Designing a minibinder for an MlaC family protein

How does a small protein hold a surface where greasy patches lie among charged side chains? It has to cover the nonpolar groups while leaving nearby charges and backbone atoms with suitable partners or access to water. That is the problem posed by our target, an MlaC/ttg2D family ABC transporter substrate-binding protein from Geminicoccus.

The target sequence, possibly one domain of the protein, is: MPQTRRRLSSLIARTALLLALGSGALFGAGGRAEAAPAIGPDAFITAFGERAVAALDATRDDPAARRDRFAELMRSDVDMPKIAALVLGRAWRSADPDQRARFTEVFEQHLIGTYSRRFDSYAGERLEVAGQKPAGDDVLVASRVSAQGGQPIEVVWRVRDEGDRWQIIDASVEGVSMVLTWRNEFAAVIEQDGLDGLIDRLAKAQP

The starting binder, 70 residues long, is: MKKEFLSKFFSEEEYKKAKAEQEKEAEEVKKALEKGEFEFEDDLDEEVAKMFNSPEARNPPKFLEEIDKE

Computed backbone of the complex, before any changes:
């Protein structure tokens, strides 16, 4: 007889509720909210790509300014707290609030520093959205990134509706998830040095 | 120099390793889900399993082909 255990750990219905505010938008009215997010997830990624290209073009010769523009993009368009939690997995669940906050901060700075430097050689690549498909609560947006004359690189964005805006949860570059890559990398460090060791390593690796 | 943009994210060796690891993990998650034997401790584990079980993200050429069919 197979010993199968299914554990559906706690769900958190906690934050859920909120009172229905005063009904009827407060007094009345025709409360059909036609004001959803003004753009679709494909248009969000198109706009993100245009902002990224503009930022890279404006900062080709200014590494400090490029770092600042990457920080702006990350903070506005990327759900870093969610990504930090996905990357740490079980370690996030075991972490106390101070460890969570410190990891999220040093991880965000690590990504900003790493990728602002890697785009020092930005060669005018542009992003073109090719389509989308629902994936549970998320949407997968297919795109191509290409430079003059080169073969395009395929990037699939995972995005989530966070109320009145979209945010990026993952990017899969040529079939490789960045979140899952970082998760696997950090799991090895946590196994060796613990979460505080990972936090220290990320903090010290900053230029 | 075939994919200079990709090198901003991965060396060639890093890419091959990550792709192989993620393909292997995706297959393990798929088999566990098909058997009903996957254990989720919380919503984060479930979200990660969904990321592994996203063939569209792992195979962009096939994803683009499906989009073209409308």
């Amino acid at each position: 007889m197979p010993q199968t255990r299914r554990r559906l750990s706690s769900l958190i219905a906690r934050t859920a509720l909120l009172l229905a505010l005063g009904s009827g938008a407060l007094f009345g009215a025709g409360g059909r909210a036609e004001a959803a997010p003004a753009i679709g997830p494909d248009a969000f990624i198109t706009a993100f790509g245009e902002r990224a290209v503009a930022a890279l073009d404006a900062t080709r010769d200014d590494p400090a300014a490029r770092r600042d523009r990457f920080a702006e993009l990350m903070r506005s368009d990327v759900d870093m707290p969610k990504i930090a939690a996905l990357v740490l997995g079980r370690a996030w669940r075991s972490a106390d609030p101070d460890q969570r906050a410190r990891f999220t901060e040093v991880f965000e700075q690590h990504l900003i520093g790493t990728y602002s430097r890697r785009f020092d050689s930005y060669a005018g690549e542009r992003l073109e959205v090719a389509g989308q498909k629902p994936a549970g609560d998320d949407v997968l947006v297919a795109s191509r990134v290409s430079a003059q004359g080169g073969q395009p690189i395929e990037v699939v964005w995972r995005v989530r509706d966070e109320g009145d805006r979209w945010q990026i949860i993952d990017a899969s570059v040529e079939g490789v998830s960045m979140v899952l890559t970082w998760r696997n990398e950090f799991a090895a460090v946590i196994e060796q040095d613990g979460l505080d060791g990972l936090i220290d390593r990320l903090a010290k690796a900053q230029p | 120099m075939k994919k200079e943009f990709l090198s901003k994210f991965f060396s060639e060796e890093e890419y091959k390793k990550a792709k192989a690891e993620q393909e292997k993990e995706a297959e393990e998650v798929k088999k566990a889900l098909e058997k009903g034997e996957f254990e989720f401790e919380d919503d984060l584990d479930e979200e990660v399993a969904k990321m592994f079980n996203s063939p569209e993200a792992r195979n962009p050429p096939k994803f683009l082909e499906e989009i073209d069919k409308e």

All structures here are models, and the effects on binding are computed estimates that no experiment has tested. Each trial makes replacements in the parent sequence, the best binder so far, and is compared with it.

What happens when E23D and F52K are made together? Binder Glu23 has no steady contact with the target, while Phe52, in the third helix, rests on target Leu180. The variant ranks better and becomes the parent sequence. Asp23 makes no steady contact either, and Lys52 still lies against Leu180, presumably using its hydrocarbon stem, but brings a positive charge near target Arg183. These contacts do not explain the gain, and neither replacement can be credited alone.

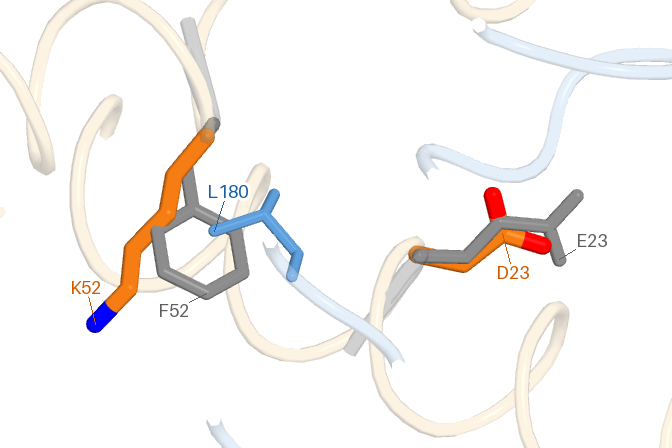
F52K and E23D with target Leu180, showing old side chains in gray, new ones in orange and target residues in blue. Only one of the repeated predictions is pictured each time, with dashes for its possible hydrogen bonds; some don't hold up in repeat predictions, and the text doesn't count them.

What does an extra carbon do in V48I? Binder Val48, also in the third helix, leans on target Arg183. Predicted binding is about the same, so the parent sequence stays. Ile48 keeps that contact and reaches target Leu86, suggesting that there is room for a larger side chain but little reward.

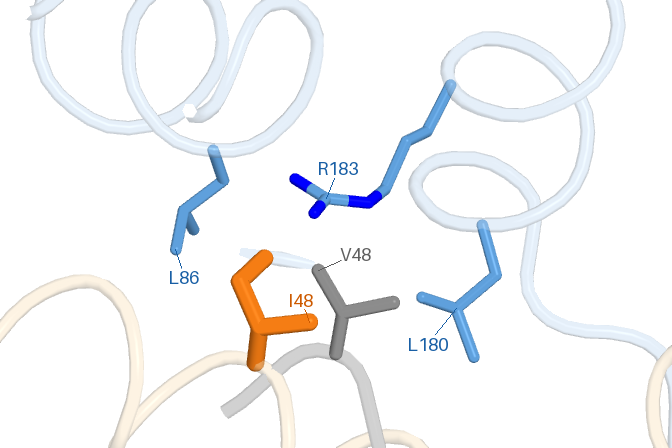
V48I with target Leu86, Leu180 and Arg183.

How does F9L fare in the first helix? Binder Phe9 sits among target Tyr115, Phe119, Val173 and Met178. The variant ranks about level and is not kept. Leu9 loses Met178 but touches the others, and its backbone hydrogen-bonds to target Arg118. An aliphatic side chain apparently covers this nonpolar patch about as well as a ring.

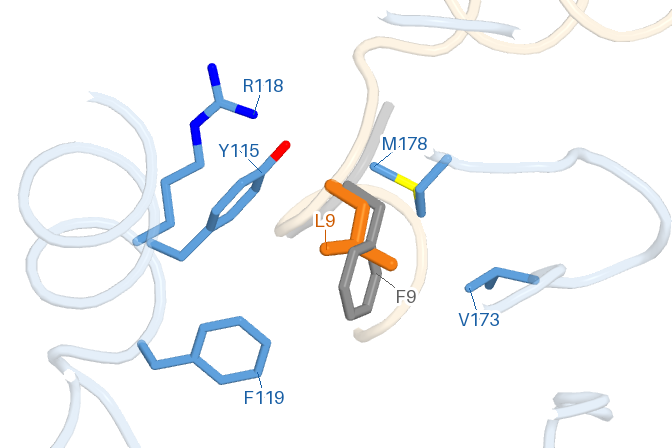
F9L with target Tyr115, Arg118, Phe119, Val173 and Met178.

What follows from reversing a charge with E47K? In the third helix, binder Glu47 forms salt bridges with target Lys82 and Arg160 and touches Leu86. Predicted binding is far weaker, and the variant is dropped. Lys47 finds no steady partner, the binder shifts position, and both the contact of its Leu6 with target Glu174 and the bridge from its Glu41 to target Arg90 disappear. The likely cause is that attraction to a positive patch has become repulsion.

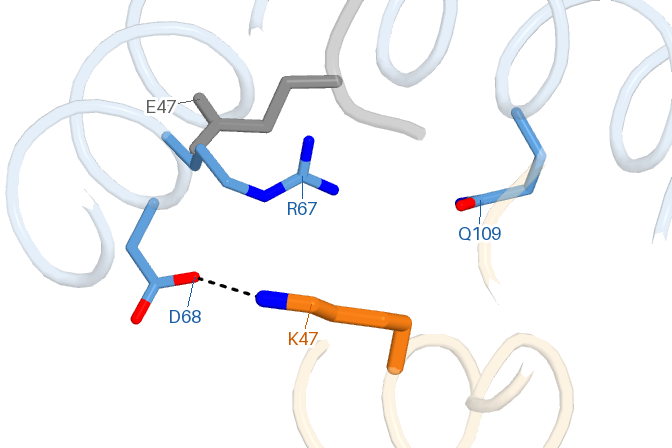
E47K with target Arg67, Asp68 and Gln109, the parent binder superimposed on the variant's pose.

What do F5Y, Y15N and V48Q do in combination? Binder Phe5 nestles against target Phe119, Glu125, Val145 and Ile153. Tyr15 lies on target Glu174 and Val176, hydrogen-bonding to the Glu174 backbone, and Val48 meets target Arg183. This variant ranks far worse and is discarded. Modeling cannot place it on the target with confidence, so no new contacts can be read. Making these packing side chains more polar may be costly, but we cannot divide the blame.

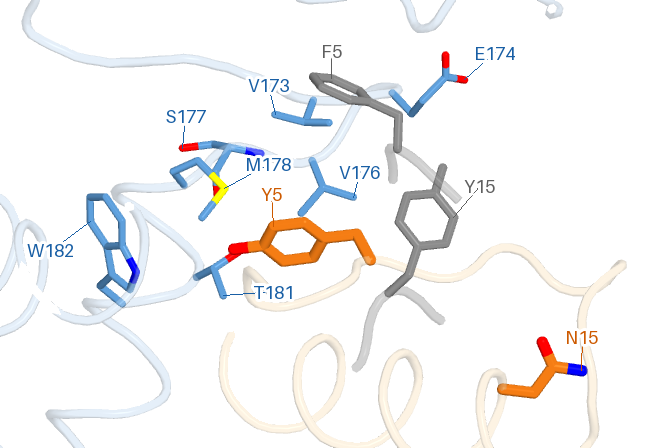
F5Y and Y15N, overlaid on the parent's pose, near target Val173, Glu174, Val176 and Met178.

What about P61S, early in the fourth helix? Binder Pro61 rests against Glu154 on a target strand. The variant is expected to be a stronger binder and becomes the parent sequence. Ser61 hydrogen-bonds to Glu154 through both backbone and side chain. Proline has neither a backbone NH nor a hydroxyl, so supplying donors to this acid probably explains the gain. Hydrogen bonds also appear from binder Ala57 to target Ser172 and from binder Glu21 to target Asn184.

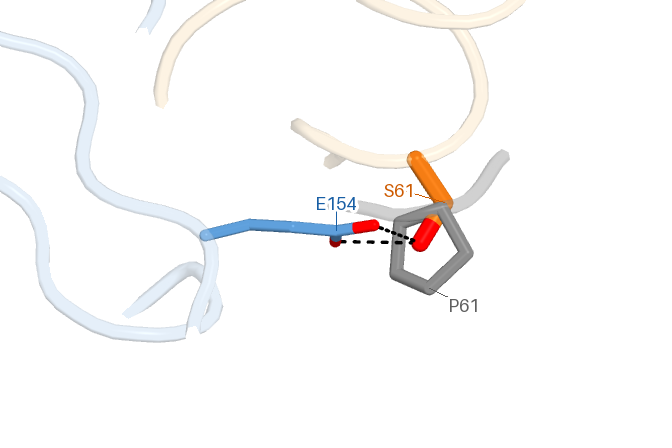
P61S with target Glu154.

What is the effect of removing charges with E41M, D45Y and R58A? Binder Glu41 pairs with target Arg90 and Arg93, Asp45 also pairs with Arg93, and Arg58 only grazes target Gly175. The ranking hardly moves, and the parent sequence stands. Met41 has no steady contact, while Tyr45 and Ala58 merely brush Arg93 and Gly175, respectively. The lost salt bridges may be worth little, or new packing, such as binder Leu44 on target Gly89, may offset them.

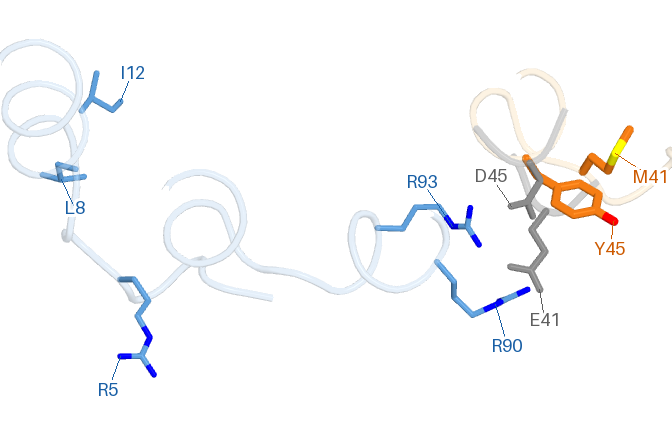
E41M and D45Y with target Arg5, Leu8, Ile12, Arg90 and Arg93.

How does the charge reversal E39R play out? Binder Glu39 lies in a loop with no steady target partner. Predicted binding is essentially unchanged, and the replacement is left behind. Arg39 has no partner either, which is probably why the sign of its charge matters so little.

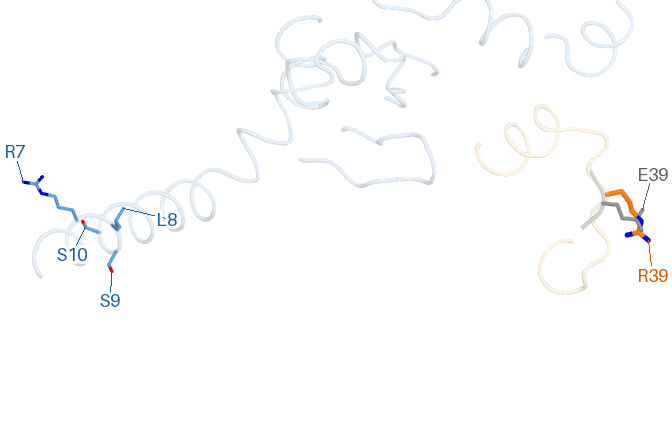
E39R with target Arg7, Leu8, Ser9 and Ser10.

Where do F10R, E25Q and L64G take the design? Binder Phe10, just past the first helix, covers target Val176, Met178 and Thr181. Glu25 skims target Asn184, and Leu64, in the fourth helix, lies across target Ala142, Arg144 and Glu154. The variant underperforms badly in silico and is set aside. Arg10 keeps Thr181 and bridges to target Glu185, and Gln25 hydrogen-bonds to Asn184, but Val176 and Met178 lose their partner at position 10, and Gly64 makes no steady contact. The new polar bonds seem not to repay the lost packing, and glycine may loosen the helix, though no single replacement is isolated.

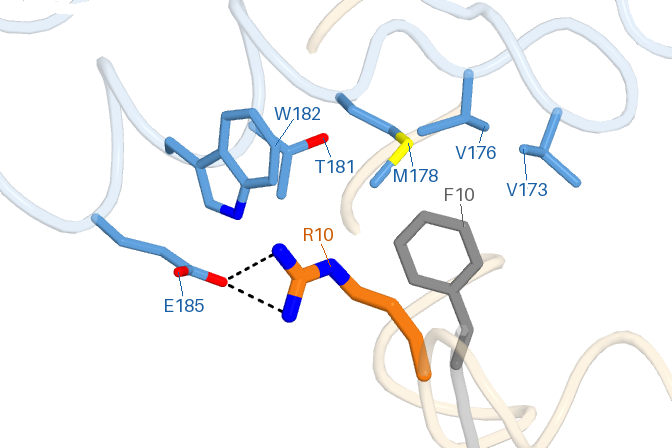
F10R with target Val176, Met178, Thr181 and Glu185.

What comes of pairing K52S with I67N? Binder Lys52 lies on target Leu180 near Arg183, and Ile67, toward the end of the fourth helix, covers target Ala130 and Gly131. This is expected to be a much weaker binder, so the parent sequence is retained. Ser52 scarcely reaches Leu180, and Asn67 only brushes target Ala130, Gly131 and Gln132. Lost nonpolar contact at either position or both probably outweighs any relief of repulsion from Arg183.

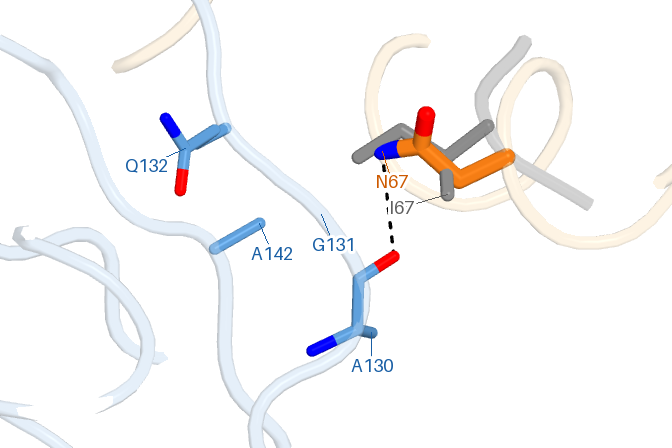
I67N with target Ala130, Gly131, Gln132 and Ala142.

What does shortening a side chain with K19A do? Binder Lys19, in the second helix, lies along the target loop at Gly175 and Val176. The variant performs about equally in silico and is not adopted. Ala19 keeps only a light touch on Val176, so the lysine's packing appears to contribute little.

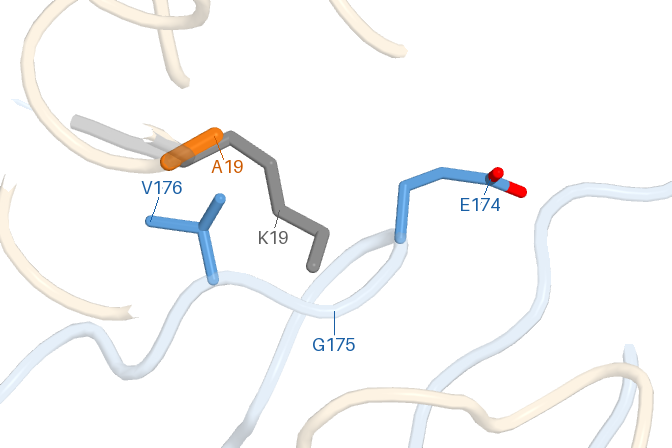
K19A with target Glu174, Gly175 and Val176.

How do E4G, K8Y and D68E work together? Binder Glu4 has no steady contact. Lys8, in the first helix, touches target Phe119 and hydrogen-bonds to Arg118 and Ser121, while Asp68 pairs with target Arg144. The variant outperforms the parent sequence in silico and takes its place. Tyr8 keeps a backbone bond to Arg118, spreads over target Arg118, Phe119, Tyr122 and Glu125, and hydrogen-bonds to Glu125 and the Ala123 backbone. Gly4 just grazes Glu125, and Glu68 preserves the Arg144 bridge. A ring with a polar tip suits this mixed surface and is a plausible source of the gain, but it is never tried alone.

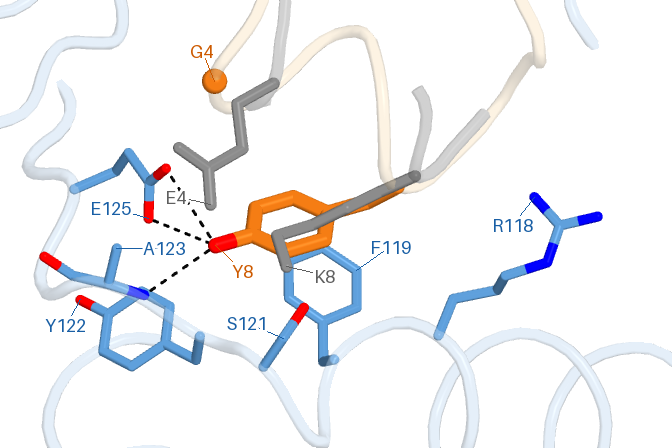
K8Y and E4G with target Arg118, Phe119, Ser121, Tyr122, Ala123 and Glu125.

What does a larger ring do in Y15W? Binder Tyr15, in the second helix, rests on target Glu174 and Val176 and bonds to the Glu174 backbone. The two designs rank about alike, and tyrosine stays. Trp15 reproduces these contacts, probably because it too combines a flat face with a hydrogen-bond donor.

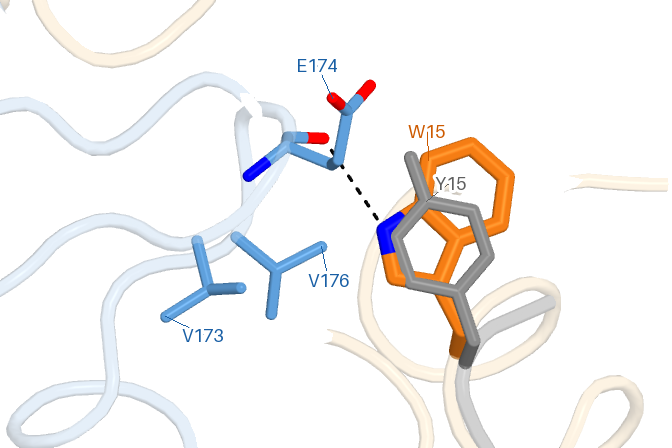
Y15W with target Val173, Glu174 and Val176.

How is the acid in M51E received? Binder Met51, in the third helix, touches target Leu86, Arg158, Asp170 and Val179. Predicted binding changes little, and methionine is kept. Glu51 bridges to Arg158 and touches target Ser177 and Leu180, but leaves Leu86 and Val179 and sits close to the like charge of Asp170. The gains and costs may cancel.

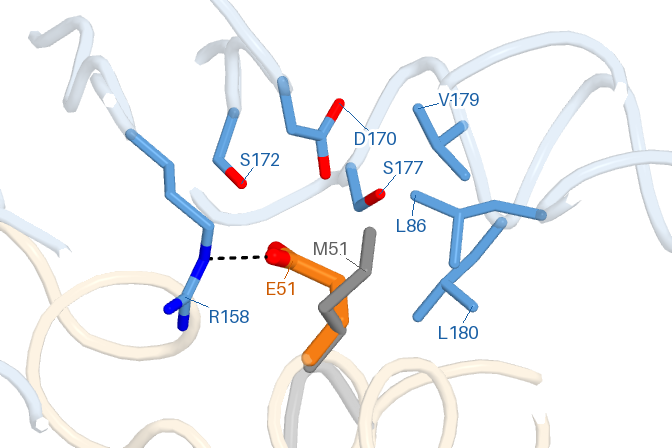
M51E with target Leu86, Arg158, Asp170, Ser177, Val179 and Leu180.

What about a neutral amide, K19N? Binder Lys19 still runs along target Gly175 and Val176. The variant is expected to bind about as well, and the parent sequence remains. Asn19 touches only Val176. Taken with the alanine result, this suggests that neither length nor charge matters much here.

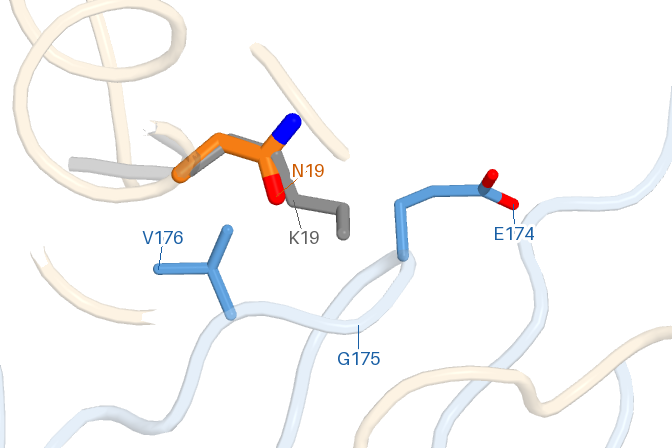
K19N with target Glu174, Gly175 and Val176.

What happens with S54R and I67V? Binder Ser54, in a loop, makes glancing contact with target Leu140 and Arg158, and Ile67 now rests on target Gly131. The ranking is about unchanged, and neither replacement is carried forward. Arg54 touches target Ser177 and hydrogen-bonds to Ser172 and the Gly175 backbone, while Val67 covers target Gly131 and Gln132. Binder Glu56, however, gives up its bridge to target Lys133 as it finds Val156 and Ser172, so the loop seems to trade contacts without net benefit.

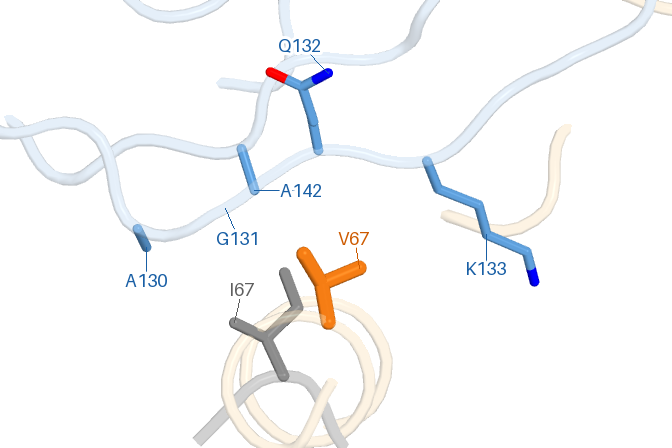
I67V with target Ala130, Gly131, Gln132, Lys133 and Ala142.

The best design overall carries E4G, K8Y, E23D, F52K, P61S and D68E. It ranks far better than the starting binder, and its interface is modeled with confidence.

Its sequence is: MKKGFLSYFFSEEEYKKAKAEQDKEAEEVKKALEKGEFEFEDDLDEEVAKMKNSPEARNPSKFLEEIEKE

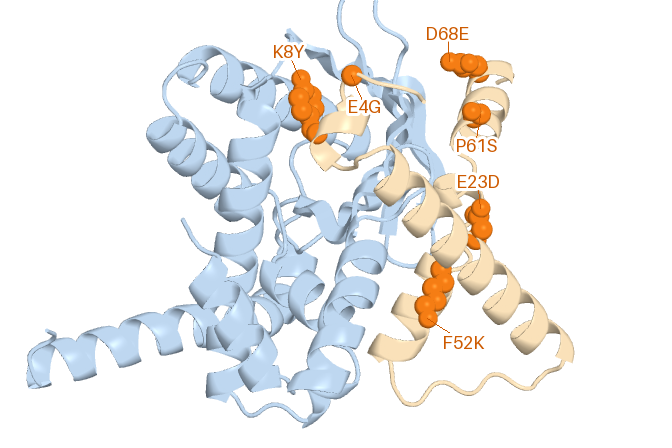
The whole final complex, with the target in pale blue, the binder in pale orange and side chains that differ from the start as orange spheres.

So what does this target want? The predictions favor an acid at binder position 47, facing target Lys82 and Arg160, and hydrogen-bond donors at position 61, facing target Glu154. They also favor nonpolar coverage: binder Phe5 and Phe9 (or leucine at 9) around target Phe119, Phe10 on target Val176 and Met178, tyrosine or tryptophan at 15 on the target's Glu174 loop, and Phe63, Leu64 and isoleucine or valine at 67 on the target's strands. Tyrosine at 8 and a side chain at 52 long enough to reach target Leu180 belong to the favored design, though their support comes from combined replacements.

Binder positions 19 and 39 look tolerant, and a new contact at 48, 51 or 54 does not guarantee stronger predicted binding. The models argue most directly against a positive charge at 47 and, from grouped replacements, against trading the packing side chains for small or polar ones.